Shaping an antibody against GroES

The antibody in this study covers a patch of the bacterial co-chaperonin GroES where a loop presents a lysine and a tyrosine side by side. Around them lie acidic residues, more lysines, a proline and a phenylalanine. Nothing here was measured in a lab: the structures and all effects on binding are computed predictions.

The GroES sequence: MNLRPLHDRVIVKRLENETKTASGIVIPENAAEKPDQGEVLAVGPGKKNDKGEVIALNVKVGDRVLFGKYSGQTVKVHGDELLVMKEDDLFAVVEK

The starting antibody Fv: VH: QITLKESGPTLVKPTQTLTLTCTVSGFSLTGYEVHWIRQPPGKALEWLGVILLSGSTKYNAAFMSRLTITKDNSKNQVVLTMNNMDPVDTATYYCARLDLRTAALDYWGQGTLVTVSS VL: DIQMTQSPSSLSASVGDRVTITCKASQDIGNDLAWYQQKPGKAPKLLIYDASTRFTGVPDRFSGSGYGTDFTFTISSLQPEDIATYFCQQYEELPLTFGQGTKLEIK

Backbone model:
Amino acid sequence: MNLRPLHDRVIVKRLENETKTASGIVIPENAAEKPDQGEVLAVGPGKKNDKGEVIALNVKVGDRVLFGKYSGQTVKVHGDELLVMKEDDLFAVVEK
Amino acid sequence: QITLKESGPTLVKPTQTLTLTCTVSGFSLTGYEVHWIRQPPGKALEWLGVILLSGSTKYNAAFMSRLTITKDNSKNQVVLTMNNMDPVDTATYYCARLDLRTAALDYWGQGTLVTVSS
Amino acid sequence: DIQMTQSPSSLSASVGDRVTITCKASQDIGNDLAWYQQKPGKAPKLLIYDASTRFTGVPDRFSGSGYGTDFTFTISSLQPEDIATYFCQQYEELPLTFGQGTKLEIK
């Protein structure tokens, strides 16, 4: 079963934030950055403007995105936890 | 300069609705979450809720039945509405911004004391 | 909800003393812990986030350590302007919860 997001919503798979080494848990000295990260799995068609035109999203499937820790709603699909989020709660796309 | 300032009535009667406005400057409400926190006299701080970048909200379950947070990004305003006030709701009310990079509440308003009495 | 328990609730110390305050979380919060200073009649000010990282402009006499459930806040050499209440706050999950505070006084 796949989710199809409506309007300006996106489906995001949260990237695991575990710090790990071969020896176990690591507390990084420069772990000052706390925004959650995820991969966009699906994007909605967009939001309508005042003229009824659909404005497409600025993110696309495969993008790695940053968002606030408390953003989105968790849903469970085939044993995976996914986030349903509004595009406006994404504040950056990670670019190479 | 980053600032937040709470404004609204300082005295309300039991059962009345409290409305407080947080006016922000030096940052955009499209880039930062704003949280509402209160401090009853002589007691620990209590988190009330947050308004996210999109305008979606999350509330403390203890207050969610009577709490509404809204914002107007263009006016730089976040509004707290709390229904059915009771004397136990007497507290200093703060708004604070959250830095999404650190998840810390880095700047707070000065607070406004709201007294609820008959 | 995650409960935050501070110790001690009040503390008297002399200028130049090392001051230590502890905070215990009721469950593992990793390093999602902040420390605040609140002077009477004023808003809290962020001192430490991520358990050990000083916020911009915070003097280096303020430090924090810990991971998981047990956290320590230290003032290495107490100054007269450090009279305040100090409290911890977890941000691992909502609702955000705060310690009850430690009132610090100068002898």

Numbering is sequential along each chain. Antibody residues carry a VH or VL label, and unlabelled residues belong to GroES. At the outset, CDR-H2 meets Lys86, Asp88 and Asp89, acidic VL residues face Lys34 and Lys69, and both chains gather around Tyr70. Each mutant is compared with the working design, the best so far.

The first mutant puts aspartate in place of VH Ser56 in CDR-H2 and isoleucine in place of VH Arg101 in CDR-H3. The serine only grazes Lys86 and Asp89, the arginine Lys34 and Pro35. The pair is predicted to be helpful and enters the working design. VH Asp56 forms a salt bridge with Lys86, despite lying near Asp89, and VH Ile101 rests against Pro35. Charge pairing, nonpolar packing or both may outweigh contacts lost elsewhere.

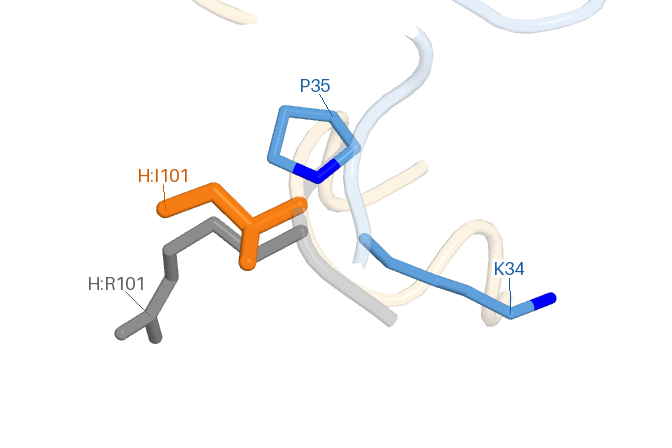
Isoleucine replaces VH Arg101 near Lys34 and Pro35, with the old side chain gray, the new one orange and GroES residues blue. The close-ups each come from a single predicted structure, whose polar contacts are dashed; the discussion ignores those that don't recur across predictions.

Next comes glutamine in place of VH Asp56, the partner of Lys86, with leucine in place of VL Tyr91, whose backbone in CDR-L3 hydrogen-bonds to Tyr70. The predicted effect is neutral, so the working design stays. The salt bridge disappears, but the backbone bond survives, and new packing on Tyr70 by VH Leu52 and VL Leu96 may compensate.

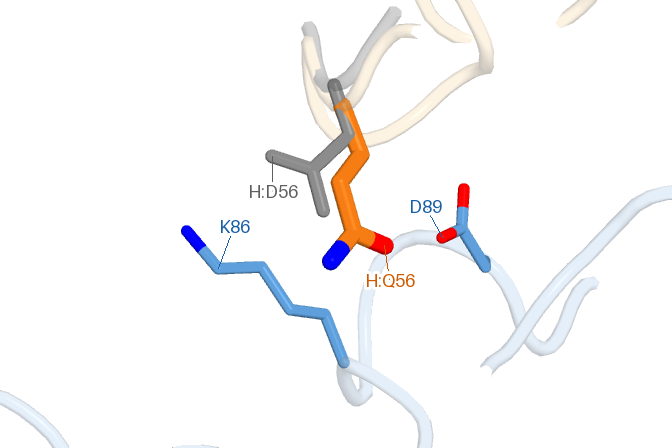
Glutamine replaces VH Asp56 near Lys86 and Asp89.

Phenylalanine in place of VH His35, which lies against Tyr70, is paired with alanine in place of VL Asn31, which brushes Glu29. This is predicted to be harmless, and neither is kept. The new ring still meets Tyr70, and the alanine makes no lasting contact. VH Glu33 gains a hydrogen bond to Ser71 but approaches the like charge of Asp89, effects that may cancel.

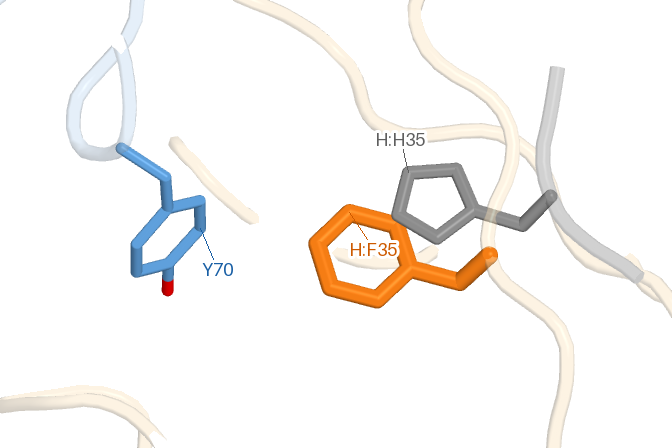
Phenylalanine replaces VH His35 beside Tyr70.

Another mutant has histidine in place of VH Ser54 and lysine in place of VL Asn31, near Glu29. The serine nestles against Lys86 and Asp88 and hydrogen-bonds to Asp89 through both backbone and side chain. The predicted effect is strongly negative. No reliable binding arrangement emerges, so contacts cannot explain it, though histidine may be too large for the serine's site.

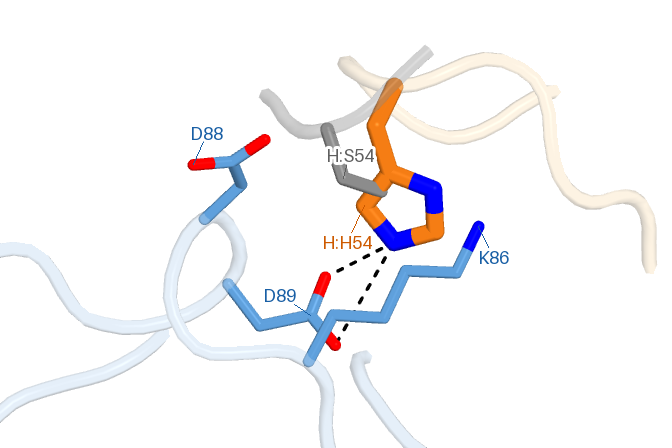
Histidine replaces VH Ser54 near Lys86, Asp88 and Asp89.

In CDR-L1, glutamate goes in place of VL Asp32, which forms salt bridges with Lys34 and Lys69. With it comes lysine in place of VL Tyr91, the backbone partner of Tyr70. The predicted effect is positive, and both are carried forward. VL Glu32 pairs only with Lys69, VL Lys91 keeps the backbone bond, and VL Asp50 loses its bridge to Lys34. Meanwhile VH Leu98 and VL Leu96 close on Tyr70, and VH Ala103 on Lys69. Tighter packing around this loop may explain the gain, which cannot be assigned to either substitution alone.

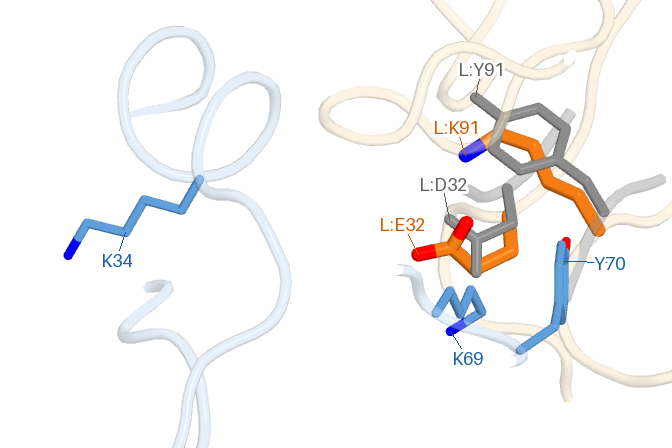
Lysine replaces VL Tyr91 and glutamate replaces VL Asp32 near Lys34, Lys69 and Tyr70.

Methionine in place of VH Leu52, which leans on Asp89, is tried with aspartate back in place of VL Glu32, the partner of Lys69. The mutant is predicted to be harmless and is not adopted. The methionine reaches Tyr70 and Ser71, and the aspartate still pairs with Lys69. VL Glu92 loses its own bridge to that lysine, perhaps offsetting the new packing.

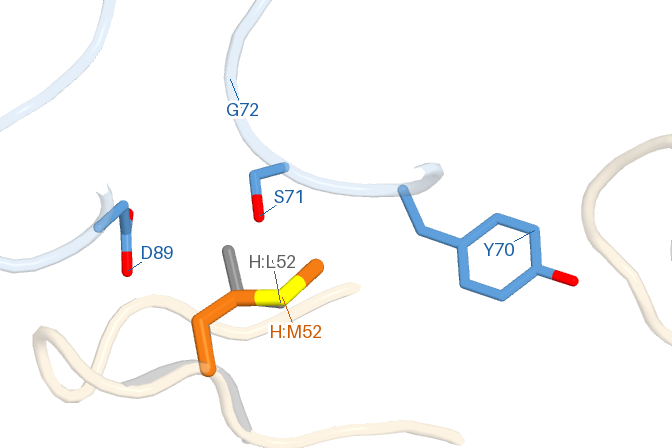
Methionine replaces VH Leu52 near Tyr70, Ser71, Gly72 and Asp89.

Valine then goes in place of both VH Leu53, whose backbone bonds to Asp89, and VL Leu96, which flanks Tyr70. The predicted effect is neutral, and the leucines stay. The backbone bond persists, while VL Val96 only skims Tyr70 and VH Ser54 eases off Asp88. These modest losses of packing appear tolerable.

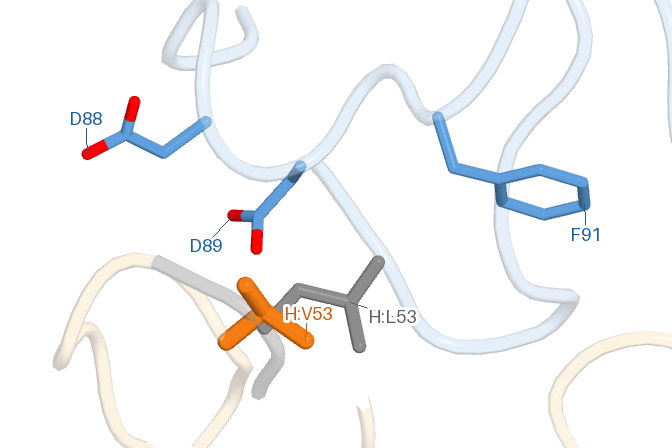
Valine replaces VH Leu53 near Asp88, Asp89 and Phe91.

The next mutant has phenylalanine in place of both VH Leu52 and VH Ser54, which meet Asp89 through packing and hydrogen bonds respectively. It is predicted to be very harmful. VH Phe52 lies against Tyr70 and Ser71, but VH Phe54 retains only contact with Asp88, and the backbone of VH Leu53 also releases Asp89. Losing the hydrogen bonds to this carboxylate is the likely cost.

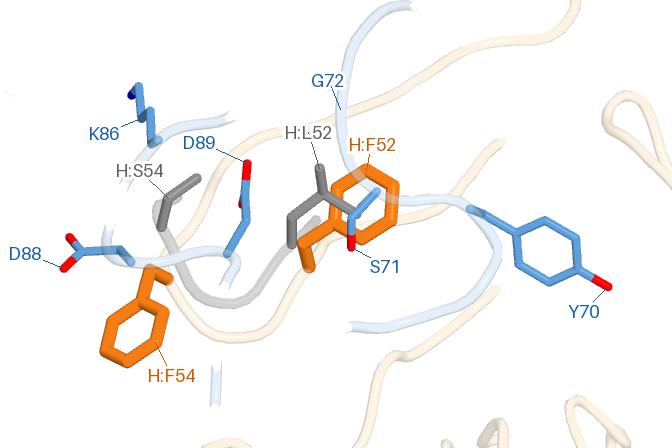
Phenylalanines replace VH Ser54 and VH Leu52 near Tyr70, Ser71, Lys86, Asp88 and Asp89.

Tyrosine in place of VH Leu53, a backbone partner of Asp89, comes with isoleucine in place of VL Leu96, beside Tyr70. Here the predicted effect is strongly negative. The tyrosine hydrogen-bonds to Gly68, Ser71 and Asp89 and touches Phe91, while the isoleucine scarcely reaches Tyr70. VH Ser54 loses its backbone bond to Asp89 and its packing on Lys86, suggesting that the ring makes its contacts at its neighbor's expense.

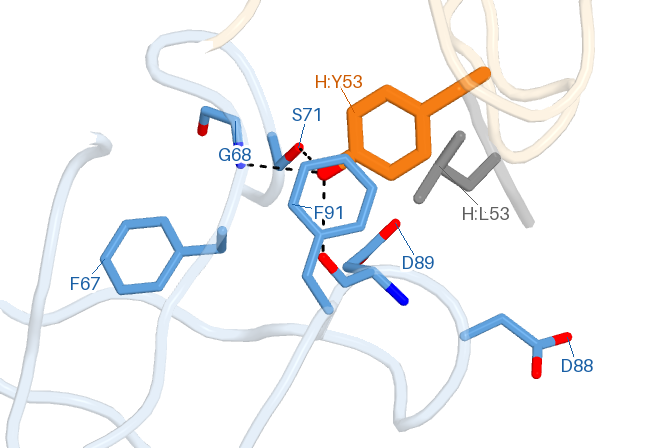
Tyrosine replaces VH Leu53 near Gly68, Ser71, Asp89 and Phe91.

Phenylalanine in place of VH Leu52, against Asp89, is now combined with serine in place of VH Ala103, against Lys69. This is predicted to be helpful, and both join the working design. The ring covers Tyr70 and Ser71, and the serine touches Lys69 and Tyr70, although VL Glu32 loses its salt bridge. Fuller enclosure of Tyr70 is a plausible reason, with either residue contributing. The result also points to VH Phe54 as the trouble in the double-phenylalanine mutant.

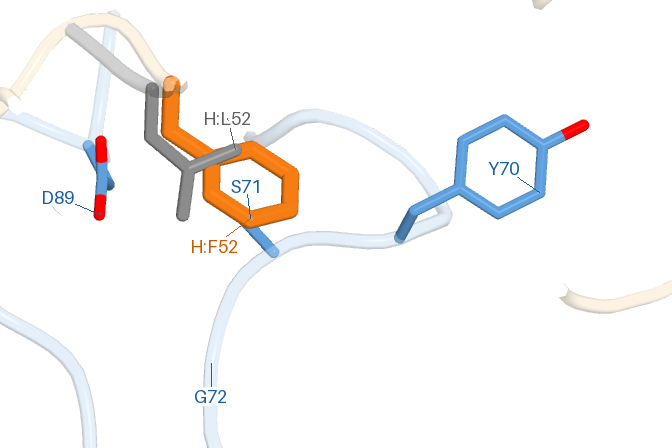
Phenylalanine replaces VH Leu52 near Tyr70, Ser71, Gly72 and Asp89.

Asparagine goes in place of VH Ser54, which contacts Lys86, Asp88 and Asp89, and tyrosine in place of VH Ile101, on Pro35. The pair is predicted to be very harmful. The asparagine hydrogen-bonds to both aspartates, and the tyrosine spans Lys34 and Pro35. However, VH Leu53 loses its backbone bond and VH Asp56 its packing on Lys86, so even a modestly larger polar residue may unsettle CDR-H2. The tyrosine could share the blame.

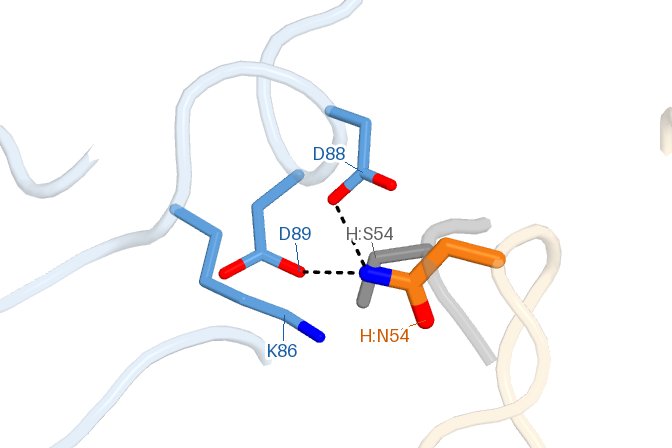
Asparagine replaces VH Ser54 near Lys86, Asp88 and Asp89.

Tryptophan in place of VH Phe52, over Tyr70 and Ser71, accompanies arginine in place of VH Leu53, bonded to Asp89. The predicted effect is sharply negative. The arginine keeps the backbone bond and the tryptophan extends from Tyr70 to Gln73, but the antibody shifts. Despite new contacts with Arg9 and Gln73, VH Lys58 loses its hydrogen bonds to the backbone of Tyr70 and Gly72. The added bulk probably forces a poorer fit.

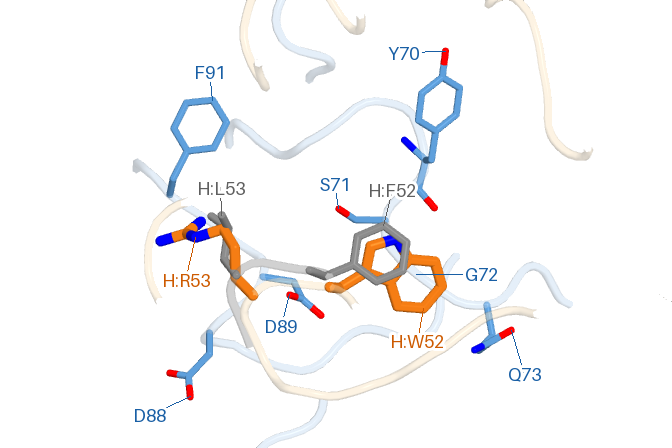
Tryptophan replaces VH Phe52 and arginine replaces VH Leu53 near Tyr70, Ser71, Gly72, Gln73 and Asp89.

In CDR-L3, aspartate goes in place of VL Lys91, whose backbone holds Tyr70, and tyrosine in place of VL Glu92, which pairs with Lys69. This mutant is predicted to be harmful. The tyrosine makes little contact, though VL Asp91 and VL Glu32 now bridge to Lys69 and VL Asp50 to Lys34. CDR-H3 loses packing on Pro35, Lys69 and Tyr70, which the added charge pairs apparently cannot replace.

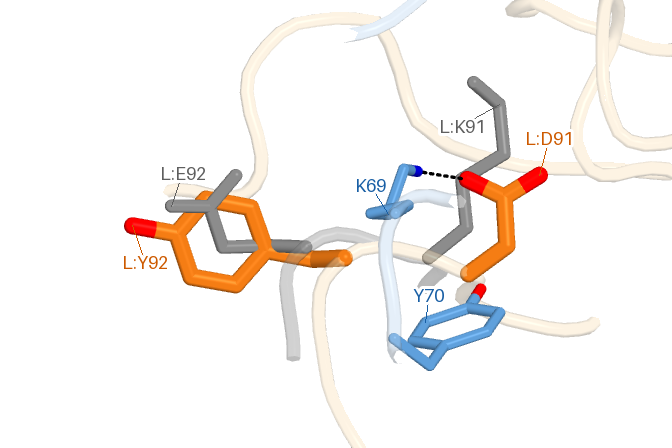
Aspartate replaces VL Lys91 and tyrosine replaces VL Glu92 beside Lys69 and Tyr70.

Another pairing puts tyrosine in place of VH Leu53, bonded to Asp89, and methionine in place of VH Asp56, bridged to Lys86. Its predicted effect is strongly negative. Both new residues touch the same partners, but the backbone bond and the salt bridge are gone. Packing alone seems a poor match for this charged patch.

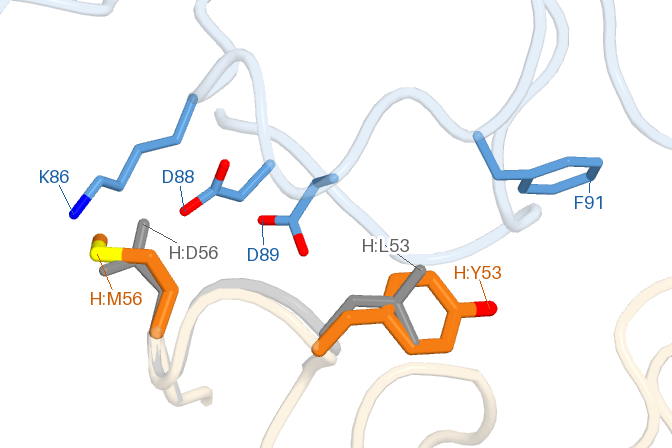
Tyrosine replaces VH Leu53 and methionine replaces VH Asp56 near Lys86, Asp88, Asp89 and Phe91.

In CDR-L2, lysine goes in place of VL Asp50, which grazes Ala32 and Glu33, and leucine in place of VL Ser52, which has no steady contact. The combination is predicted to be very harmful. The lysine settles on Ala32 and the leucine brushes Glu29, while distant VH Leu53 loses its bond to Asp89 and VH Ser103 its packing on Lys69. Reversing a charge near the target's lysines may disturb the fit, but the local contacts give no clear answer.

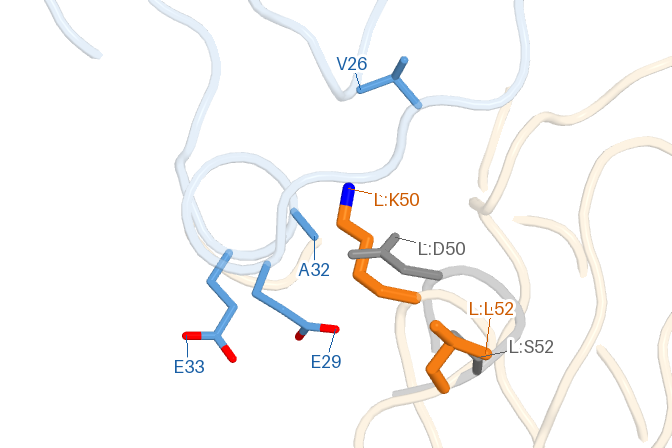
Lysine replaces VL Asp50 and leucine replaces VL Ser52 near Val26, Glu29, Ala32 and Glu33.

Tyrosine in place of VH Leu100, which rests on Phe91, comes with glutamate in place of VL Asp50, at the edge of Ala32 and Glu33. The predicted effect is negative. The tyrosine reaches Pro35 as well as Phe91, and the glutamate meets Ala32. VH Ser103 slips off Tyr70, which may matter more than these gains.

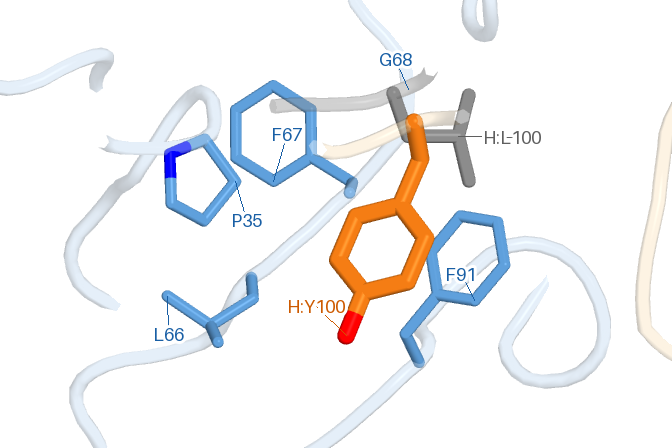
Tyrosine replaces VH Leu100 near Pro35, Gly68 and Phe91.

Lysine goes in place of VH Glu33, which lightly touches Gly68 and Tyr70 from CDR-H1, and phenylalanine in place of VL Leu96, against Tyr70. This is predicted to be highly harmful. The complex cannot be modelled with confidence, so repulsion from Lys69 and crowding of Tyr70 remain guesses.

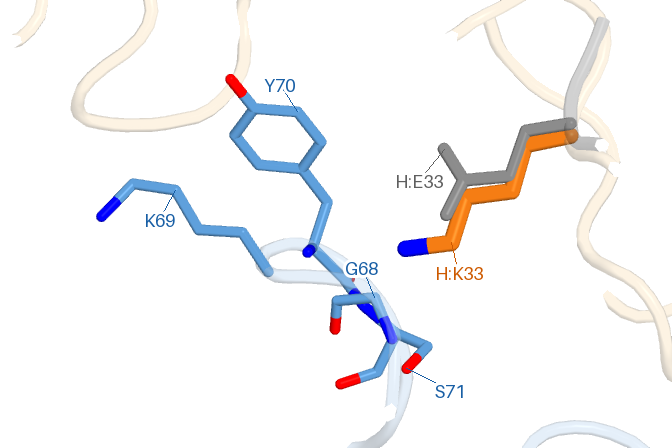
Lysine replaces VH Glu33, overlaid on the working design's pose near Gly68, Lys69, Tyr70 and Ser71.

The best design overall carries VH Phe52, VH Asp56, VH Ile101, VH Ser103, VL Glu32 and VL Lys91. It is predicted to be far better than the start, and its interface is modelled with confidence.

Its sequence: VH: QITLKESGPTLVKPTQTLTLTCTVSGFSLTGYEVHWIRQPPGKALEWLGVIFLSGDTKYNAAFMSRLTITKDNSKNQVVLTMNNMDPVDTATYYCARLDLITSALDYWGQGTLVTVSS VL: DIQMTQSPSSLSASVGDRVTITCKASQDIGNELAWYQQKPGKAPKLLIYDASTRFTGVPDRFSGSGYGTDFTFTISSLQPEDIATYFCQQKEELPLTFGQGTKLEIK

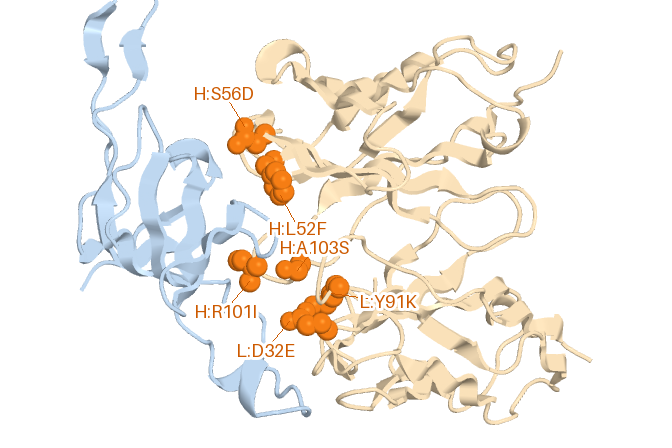
The final complex, with GroES pale blue, the antibody pale orange and side chains that differ from the start as orange spheres.

The predictions favor a binder that surrounds Tyr70 with moderately sized side chains: aromatic VH Phe52, small VH Ser103, and aliphatic VH Leu98, VL Leu94 and VL Leu96. VH Lys58 and the backbone of VL Lys91 add hydrogen bonds, and acidic VL Glu92 answers Lys69. Nearby, nonpolar VH Leu100 and VH Ile101 suit Phe91 and Pro35.

They also favor a compact CDR-H2 against Asp89, with leucine or valine at VH position 53 and serine at VH position 54. Aspartate at VH position 56 complements Lys86, though a mutant with glutamine does about as well. Since the substitutions come in pairs, individual blame is uncertain, but the predictions argue against larger residues at VH positions 53 and 54, lysine in place of VH Glu33 or VL Asp50, and new contacts that cost the hydrogen bonds to Asp89 or the packing of CDR-H3 around Tyr70.